User: The target is lysozyme, possibly a single domain of it: MAKELILDVSHHQDPNNFNWAKLKDEIDLILIRVQYGSNTIDRQYKKFVELAEKHKIPFGHYAYGVFVSSKDAVVEANNFLKRGDSEATVWILDVESDTIESCKNSPLGEASQAFIDTLSKAGKKTGFYYEHLILENMV
The starting binder is a nanobody: DVQLQESGGGLVQAGGSLRLSCAASGSISDLELMGWWRQAPGKEREFVARISSQGFTELADSVKGRFTISIDSAENTLALQMNRLKPEDTAVYYCFAKDEGKYWGQGTQVTVSS

Structure prediction before any mutation:
Amino acid sequence: MAKELILDVSHHQDPNNFNWAKLKDEIDLILIRVQYGSNTIDRQYKKFVELAEKHKIPFGHYAYGVFVSSKDAVVEANNFLKRGDSEATVWILDVESDTIESCKNSPLGEASQAFIDTLSKAGKKTGFYYEHLILENMV
Amino acid sequence: DVQLQESGGGLVQAGGSLRLSCAASGSISDLELMGWWRQAPGKEREFVARISSQGFTELADSVKGRFTISIDSAENTLALQMNRLKPEDTAVYYCFAKDEGKYWGQGTQVTVSS
């Protein structure tokens, strides 16, 4: 198994501030945020996709989850599928503090799985991005 | 920066009803999550109800079946319908809204007398 170097980006980074030629040599995947919840589209993601494609850097997508239930998570996953670039090699649900809070009164594990299942049913290679804090609150 | 203003609080007898409203300074259609929290004297602020941008709702167990949360897009307001009120519902009720930031209203007092 090869070790993978993954760089995750969102609107918090300016795509024009990267040395893209050097990145091609240094990383295996750039993971580009498409959305925060259902209504907030990341304003930089199309530019990141454009530059990754120009420099032939493999890329994936992630969505920061902000859902209150399994049904909400399915709708949010469908938003993600509609918005993301079809050339993305992997589609990741990012579960962080705002996800835990929004889903505090529903089983977070079931809602997160419903999100992932939605992506899988659409034929996407999926994954789960997770921080240590989230482990303590997942059901 | 979103500004939130609650209204509709007051004094009500146990078993009565109140309807709280929360007006937002910007379009509520741009927000990710809206809800209500409450704080009784000497207690921490506690969750009451939330509604996602897609219209899905969650309520605290203590208010399920009695409270209903909704959005009025035409009025650009969030509402909390409170029925079968109990003295235990006495608190300051805060409107909450979220995008990548968090926003709170000033609060409206609800007092339920025995």
How does it sit?

Reply: Every structure and binding outcome here comes from computer modelling, with nothing measured. Numbering runs sequentially along each chain, not by an antibody scheme. The nanobody's CDR1 lies along the target's loop from Tyr36 to Thr40. CDR2 covers the target's Val68 and the helix carrying Lys71, Asp72 and Val75, while CDR3 reaches its His11, Arg33, Tyr36 and Asp98. This design is the initial template, and each candidate is compared with the template of the moment.

User: Take phenylalanine in place of the binder's Leu31, whose backbone bonds to the target's Asn39, and asparagine in place of Gln54, which rests against the target's Ser38 and Val75. Does this candidate hold on as well as before?

Reply: Yes, and it is predicted to hold better, so it becomes the template. Phe31 keeps the backbone bond. Asn54 stays against Val75 and hydrogen-bonds to Ser38 and Asp72. The shorter amide may fit better between them, though either replacement could contribute.

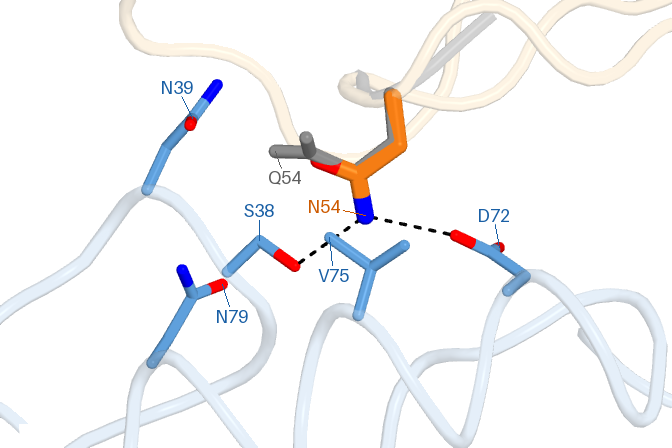
Asparagine in place of Gln54 near Ser38, Asp72 and Val75, with the old side chain gray, the new one orange and target residues blue. These views use one predicted model apiece and draw its polar contacts as dashes; a bond that most other predictions lack is treated as absent in the text.

User: Next come asparagine in place of Glu32, which hydrogen-bonds along the target's Ser38 to Thr40, and glycine in place of Ser53, which grazes its Ser38 and Asn39. Can these be regarded as beneficial?

Reply: Yes, the predicted binding improves, and both join the template. Asn32 bonds to Thr40 and the backbone of Tyr36, Ser38 and Asn39, while Gly53 hardly makes contact. Glu32 sits near the target's Glu76, so a neutral amide plausibly preserves hydrogen bonding without the repulsion.

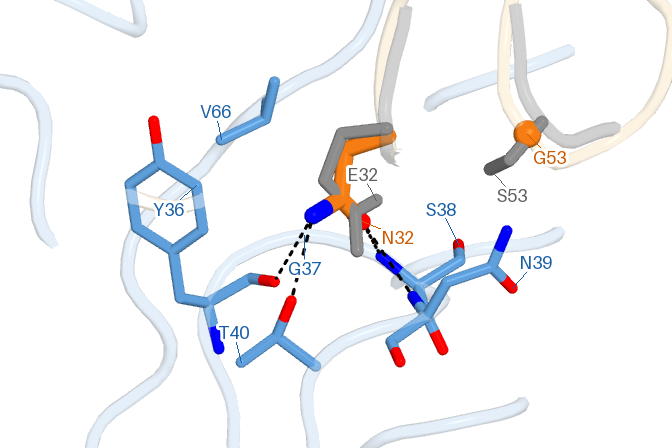
Asparagine in place of Glu32 and glycine in place of Ser53, by the target's Tyr36 to Thr40.

User: How is binding affected by threonine in place of that Asn32, with glutamine in place of Glu58, which leans on the target's Asn105?

Reply: It isn't, really, in the model, so the template stays. Thr32 keeps the three backbone bonds but loses the one to Thr40, and Gln58 adds one to the target's Val68 backbone. A small polar side chain seems acceptable at 32, although gains and losses may cancel.

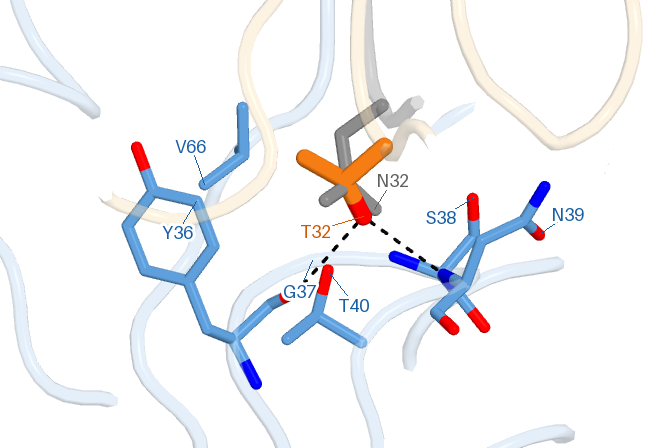
Threonine in place of Asn32, beside the target's Tyr36 to Thr40 and Val66.

User: With glycine in place of the loop-binding Asn32, and arginine in place of Gly53, which just brushes the target's Asn39, is the grip as good?

Reply: No, it is predicted to be far weaker. Arg53 reaches Asn39, but Gly32 makes none of asparagine's hydrogen bonds, and the binder's Phe31 loses its backbone bond too. CDR1 probably loses its anchor, and arginine's bulk may add trouble.

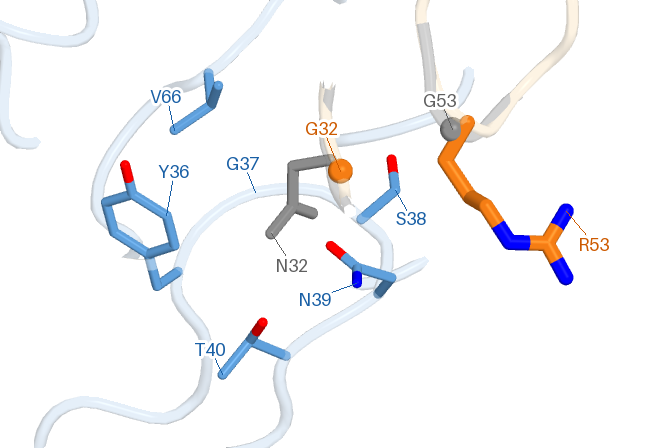
Glycine in place of Asn32 and arginine in place of Gly53, by the target's Tyr36 to Thr40.

User: The binder's Leu33 touches the target's Val66 and Ser102, and its Ser52 touches Val68 and bonds to Asp72. Are valine in place of Leu33 and glutamine in place of Ser52 beneficial?

Reply: No, they are predicted to be very detrimental. No reliable pose emerges, so contacts can't be read. Glutamine may be too long for serine's space, or valine too short to do leucine's job.

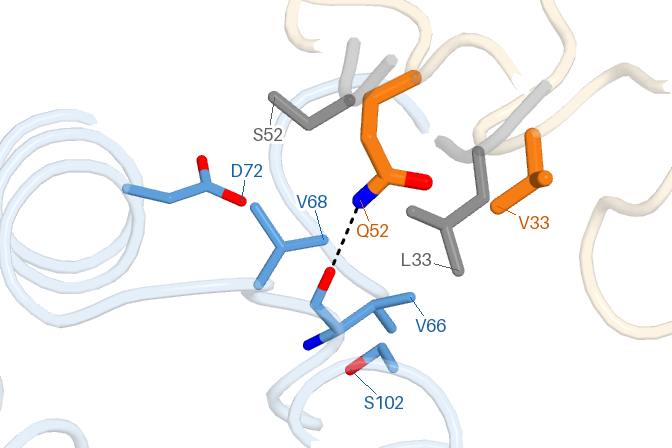
Glutamine in place of Ser52 and valine in place of Leu33, near the target's Val66, Val68, Asp72 and Ser102.

User: What happens to binding with arginine in place of that same Leu33, and lysine in place of Phe56, which lies on the target's Lys71, Asp72 and Val75?

Reply: The predicted effect is strongly negative, and the model cannot place the binder with confidence. Both replacements put positive charge where a hydrophobic side chain covers the target, which is a likely cost.

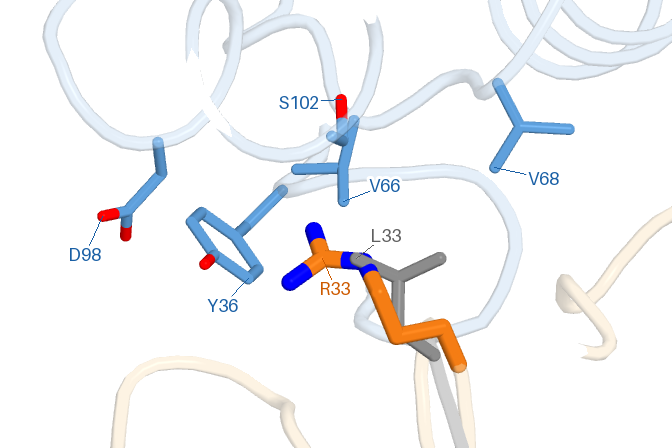
Arginine in place of Leu33, laid onto the earlier design's pose, near the target's Val66, Val68 and Ser102.

User: Consider alanine in place of Asn32, on the target's loop, and leucine in place of Phe56, on its helix. Does the candidate hold on as well?

Reply: No, the model has it holding less well. Ala32 touches the target's Tyr36 and Val66 but cannot hydrogen-bond through its side chain, and Leu56 misses Val75. Either loss could account for the drop.

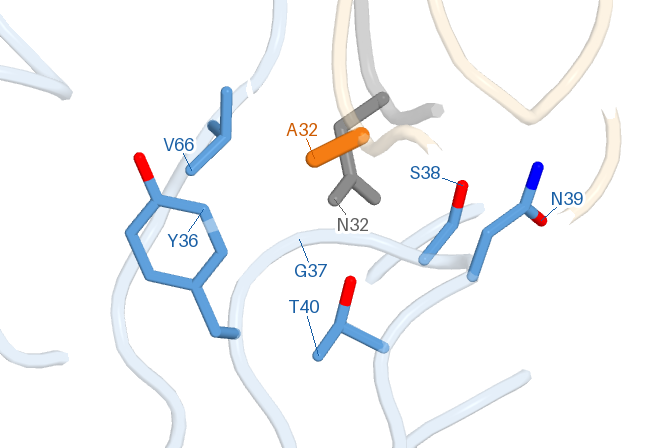
Alanine in place of Asn32, facing the target's Tyr36 to Thr40 and Val66.

User: Would alanine in place of Gly53, at the edge of the target's Asn39, and tyrosine in place of the helix-covering Phe56 count as beneficial?

Reply: No, they are computed to be inconsequential, and the template is unchanged. Ala53 settles against Asn39, and Tyr56 still covers the target's Lys71, Asp72 and Val75. Keeping an aromatic ring apparently preserves that fit.

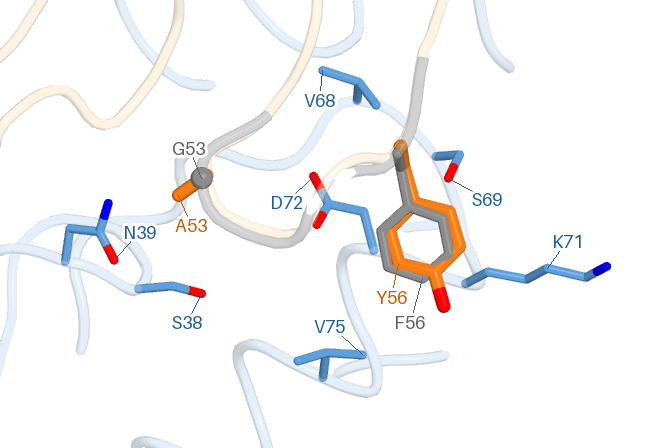
Tyrosine in place of Phe56 and alanine in place of Gly53, near the target's Asn39, Lys71, Asp72 and Val75.

User: The binder's Ser29 and Phe31 both bond to the target's Asn39 through their backbones. How do arginine in place of Ser29 and aspartate in place of Phe31 affect binding?

Reply: Negatively, according to the prediction. Both backbone bonds survive, so the contacts don't explain the decline.

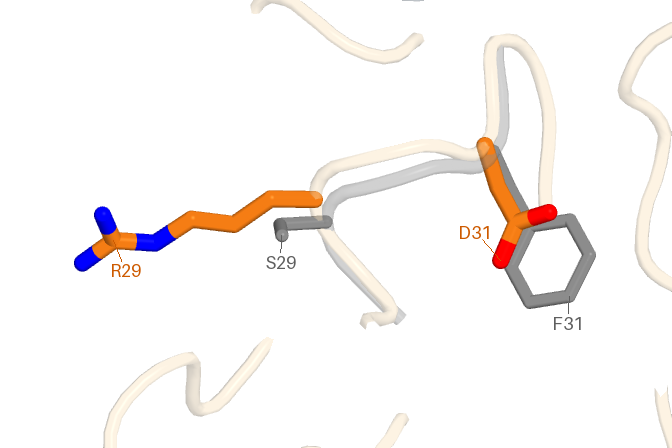
Arginine in place of Ser29 and aspartate in place of Phe31, with no target residue close enough to be drawn.

User: Suppose we have tryptophan in place of Asn32, against the target's loop, again with leucine in place of Phe56 on the helix. Is the hold maintained?

Reply: No, the predicted hold is much poorer, with no dependable pose. This candidate differs from the alanine and leucine one only at 32, so tryptophan accounts for the further decline, presumably because its large ring does not fit.

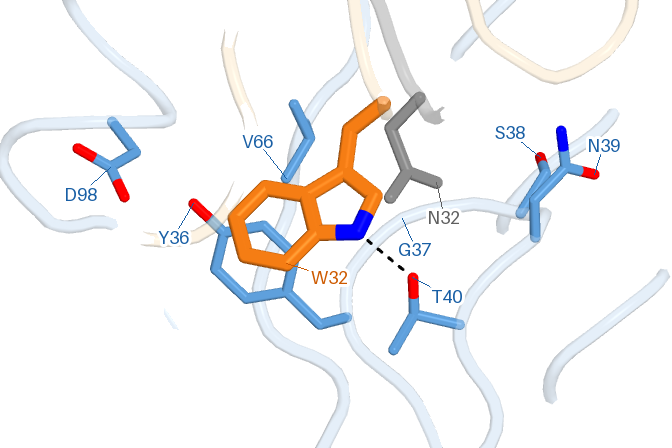
Tryptophan in place of Asn32, by the target's Tyr36 to Thr40, Val66 and Asp98.

User: Is there a benefit from isoleucine in place of the hydrogen-bonding Asn32, with methionine in place of Leu33, which meets the target's Val66 and Ser102?

Reply: No, the modelled binding suffers badly. Ile32 touches the target's Tyr36, Asn39 and Val66 without hydrogen bonds, and Met33 shifts to Val68. Isoleucine is branched like the tolerated threonine, so its missing hydroxyl may matter, though methionine could share the blame.

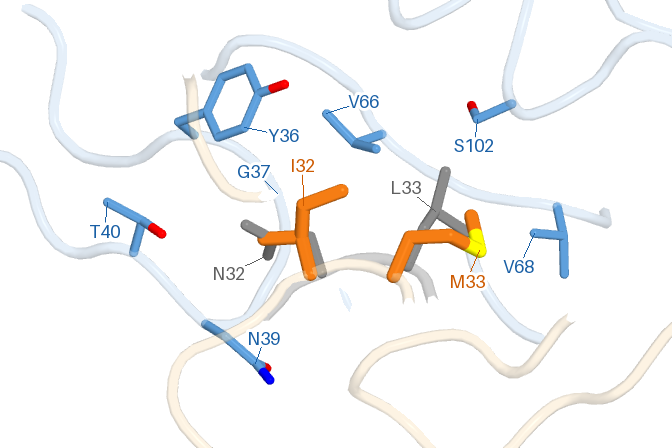
Isoleucine in place of Asn32 and methionine in place of Leu33, near the target's Tyr36, Asn39, Val66 and Val68.

User: The binder's Asp30 skims the target's Asn39 and Thr40, and Asn54 bridges its Ser38 and Asp72. How does binding respond to isoleucine in place of Asp30 and serine in place of Asn54?

Reply: Negatively, in the model. Ile30 remains peripheral, and Ser54 keeps both hydrogen bonds and the contact with the target's Val75, leaving no evident cause.

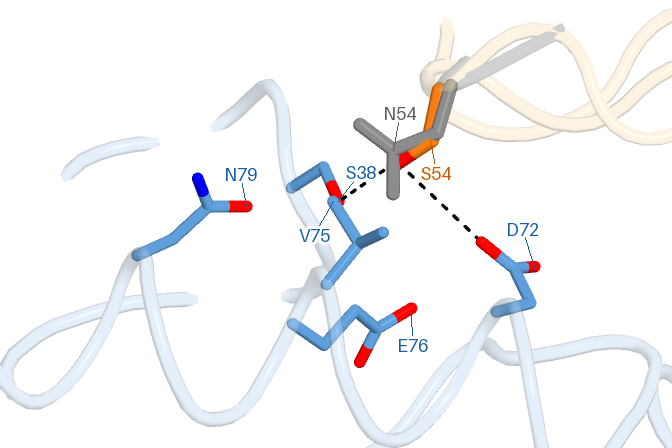
Serine in place of Asn54, near the target's Ser38, Asp72 and Val75.

User: Take lysine in place of Phe56 on the helix, and isoleucine in place of Asp99, whose backbone bonds to the target's Tyr36. Does this one hold on as well?

Reply: No, its predicted grip is weaker. Lys56 touches only the target's Asp72, Ile99 loses the backbone bond, and the binder's Asn32 gives up some loop contacts. A nearby opposite charge seems a poor substitute for the ring, though the two effects aren't separated.

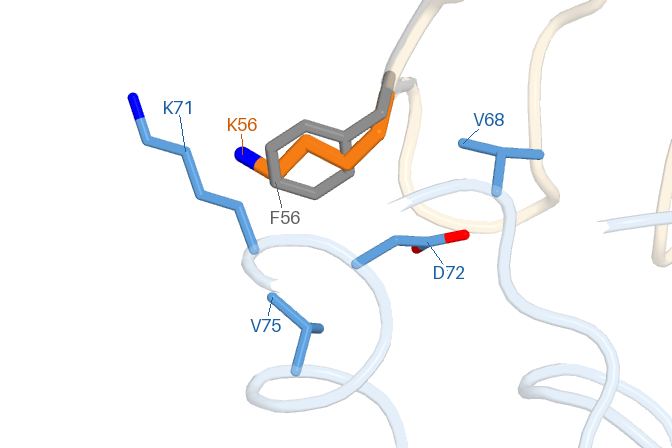
Lysine in place of Phe56, near the target's Lys71, Asp72 and Val75.

User: Can threonine in place of the peripheral Asp30, with arginine in place of Ser52, which bonds to the target's Asp72, be considered helpful?

Reply: No, the pair is predicted to be highly detrimental and yields no trustworthy pose. Arginine could in principle pair with Asp72, but the result with glutamine also suggests little room at 52. Neither is tested alone.

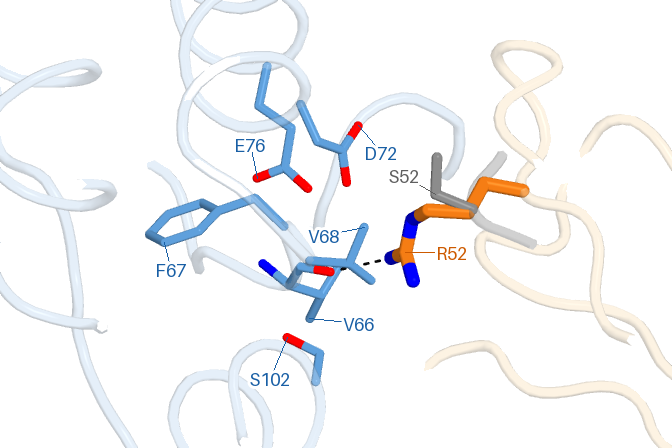
Arginine in place of Ser52, near the target's Val66, Val68, Asp72 and Glu76.

User: How is binding affected by tyrosine in place of Phe31, the backbone partner of the target's Asn39, and tyrosine in place of Asn54, which bonds to its Ser38 and Asp72?

Reply: Very negatively, by the model's estimate. Tyr31 keeps the backbone bond, while Tyr54 retains only the contact with the target's Val75. The ring is probably too large to bridge the two polar partners.

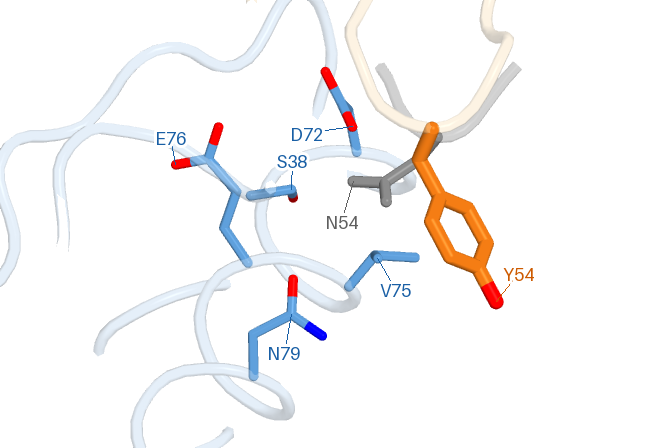
Tyrosine in place of Asn54, near the target's Ser38, Asp72 and Val75.

User: The binder's Lys98 forms a salt bridge with the target's Asp98, and its Gly101 has no lasting contact. With leucine in place of Lys98 and serine in place of Gly101, does it hold on as well?

Reply: Yes, it is predicted to hold even better, and this becomes the template. Leu98 only grazes the target's Tyr36, Val66 and Asp98, and Ser101 makes no stable contact. The binder's Lys102 pairs with Asp98 in this design, and its Phe47, Arg50 and Glu58 gain contacts with the target's Asn105 and Ser106. Similar gains appear in poorer candidates, though, so the contacts don't settle the cause.

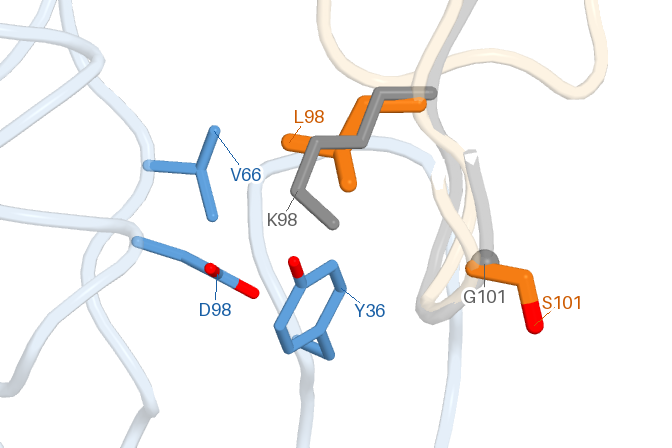
Leucine in place of Lys98 and serine in place of Gly101, near the target's Tyr36, Val66 and Asp98.

User: On that template, are tyrosine in place of Phe31, by the target's Asn39, and asparagine in place of Phe56, on its helix, beneficial?

Reply: No, predicted binding falls sharply. Tyr31 keeps its backbone bond. Asn56 hydrogen-bonds to the target's Asp72 but leaves Lys71 and Val75, and the binder's Lys102 loses its salt bridge. Losing the ring likely hurts, although Tyr31 also appears in another much poorer candidate.

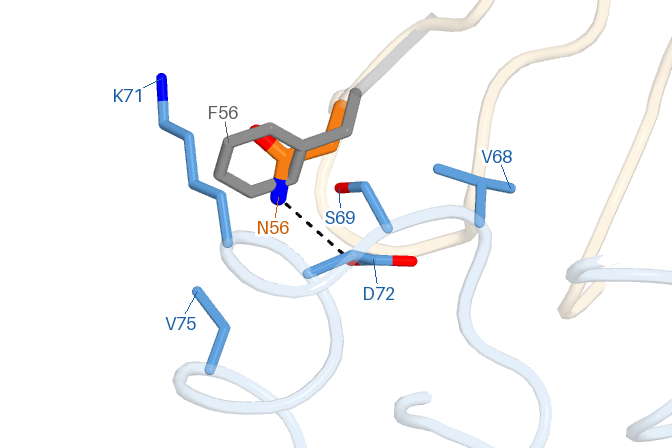
Asparagine in place of Phe56, near the target's Lys71, Asp72 and Val75.

User: What is the effect of glutamate in place of the loop-bound Asn32, and glutamate in place of Asp99, now only brushing the target's Tyr36 and Thr40?

Reply: Strongly negative, the model predicts. Glu32 hydrogen-bonds well along the loop and Glu99 stays marginal, so the contacts explain little. Restoring negative charge near the target's Glu76 is a plausible cause, consistent with the earlier gain on removing it.

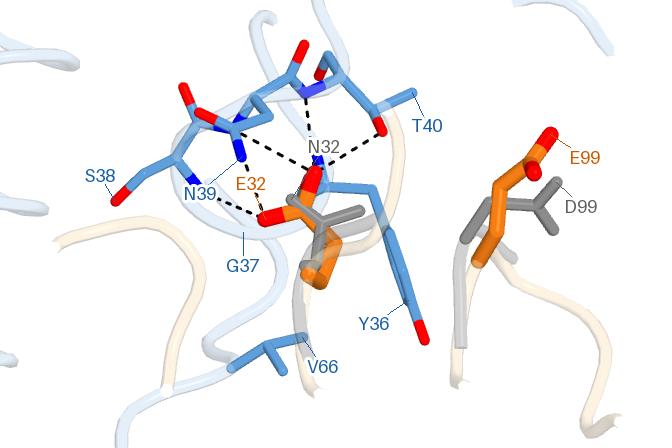
Glutamate in place of Asn32 and glutamate in place of Asp99, by the target's Tyr36 to Thr40.

User: Which design comes out best overall?

Reply: The template carrying Phe31, Asn32, Gly53, Asn54, Leu98 and Ser101. Its interface is modelled with confidence, and it is predicted to bind far better than the start.
Its sequence is: DVQLQESGGGLVQAGGSLRLSCAASGSISDFNLMGWWRQAPGKEREFVARISGNGFTELADSVKGRFTISIDSAENTLALQMNRLKPEDTAVYYCFALDESKYWGQGTQVTVSS

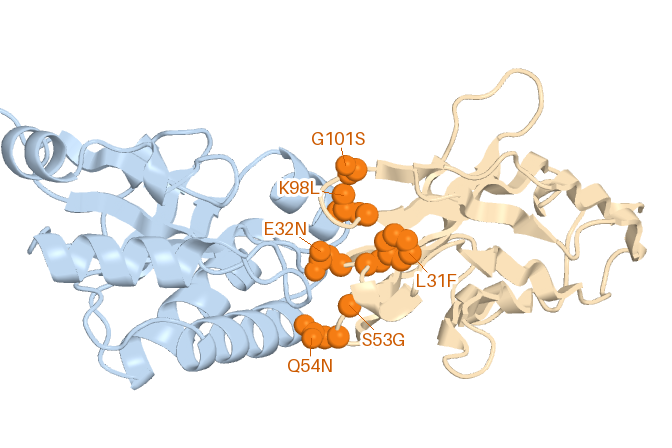
The whole final complex, with the target pale blue, the binder pale orange and side chains that differ from the start as orange spheres.

User: So what does this target want from a binder?

Reply: With the caution that replacements come in pairs, the predictions favor a compact, neutral hydrogen-bonder at binder position 32, asparagine or perhaps threonine, against the target's Tyr36 to Thr40 loop. On the helix, they favor a small serine at 52 for Asp72, asparagine at 54 bridging Ser38 and Asp72, and phenylalanine or tyrosine at 56 covering Lys71, Asp72 and Val75. They also support keeping the binder's Phe31 and Leu33, a small residue at 53, and Leu98 together with Ser101.

The binder's Glu100 bonds to the target's His11 and Arg33, its Lys102 pairs with Asp98, and its Arg50 bonds to Asn105, though these three positions go untested. The predictions discourage glycine, hydrophobic residues or negative charge at 32, long side chains at 52, a bulky ring at 54, and loss of the aromatic ring at 56.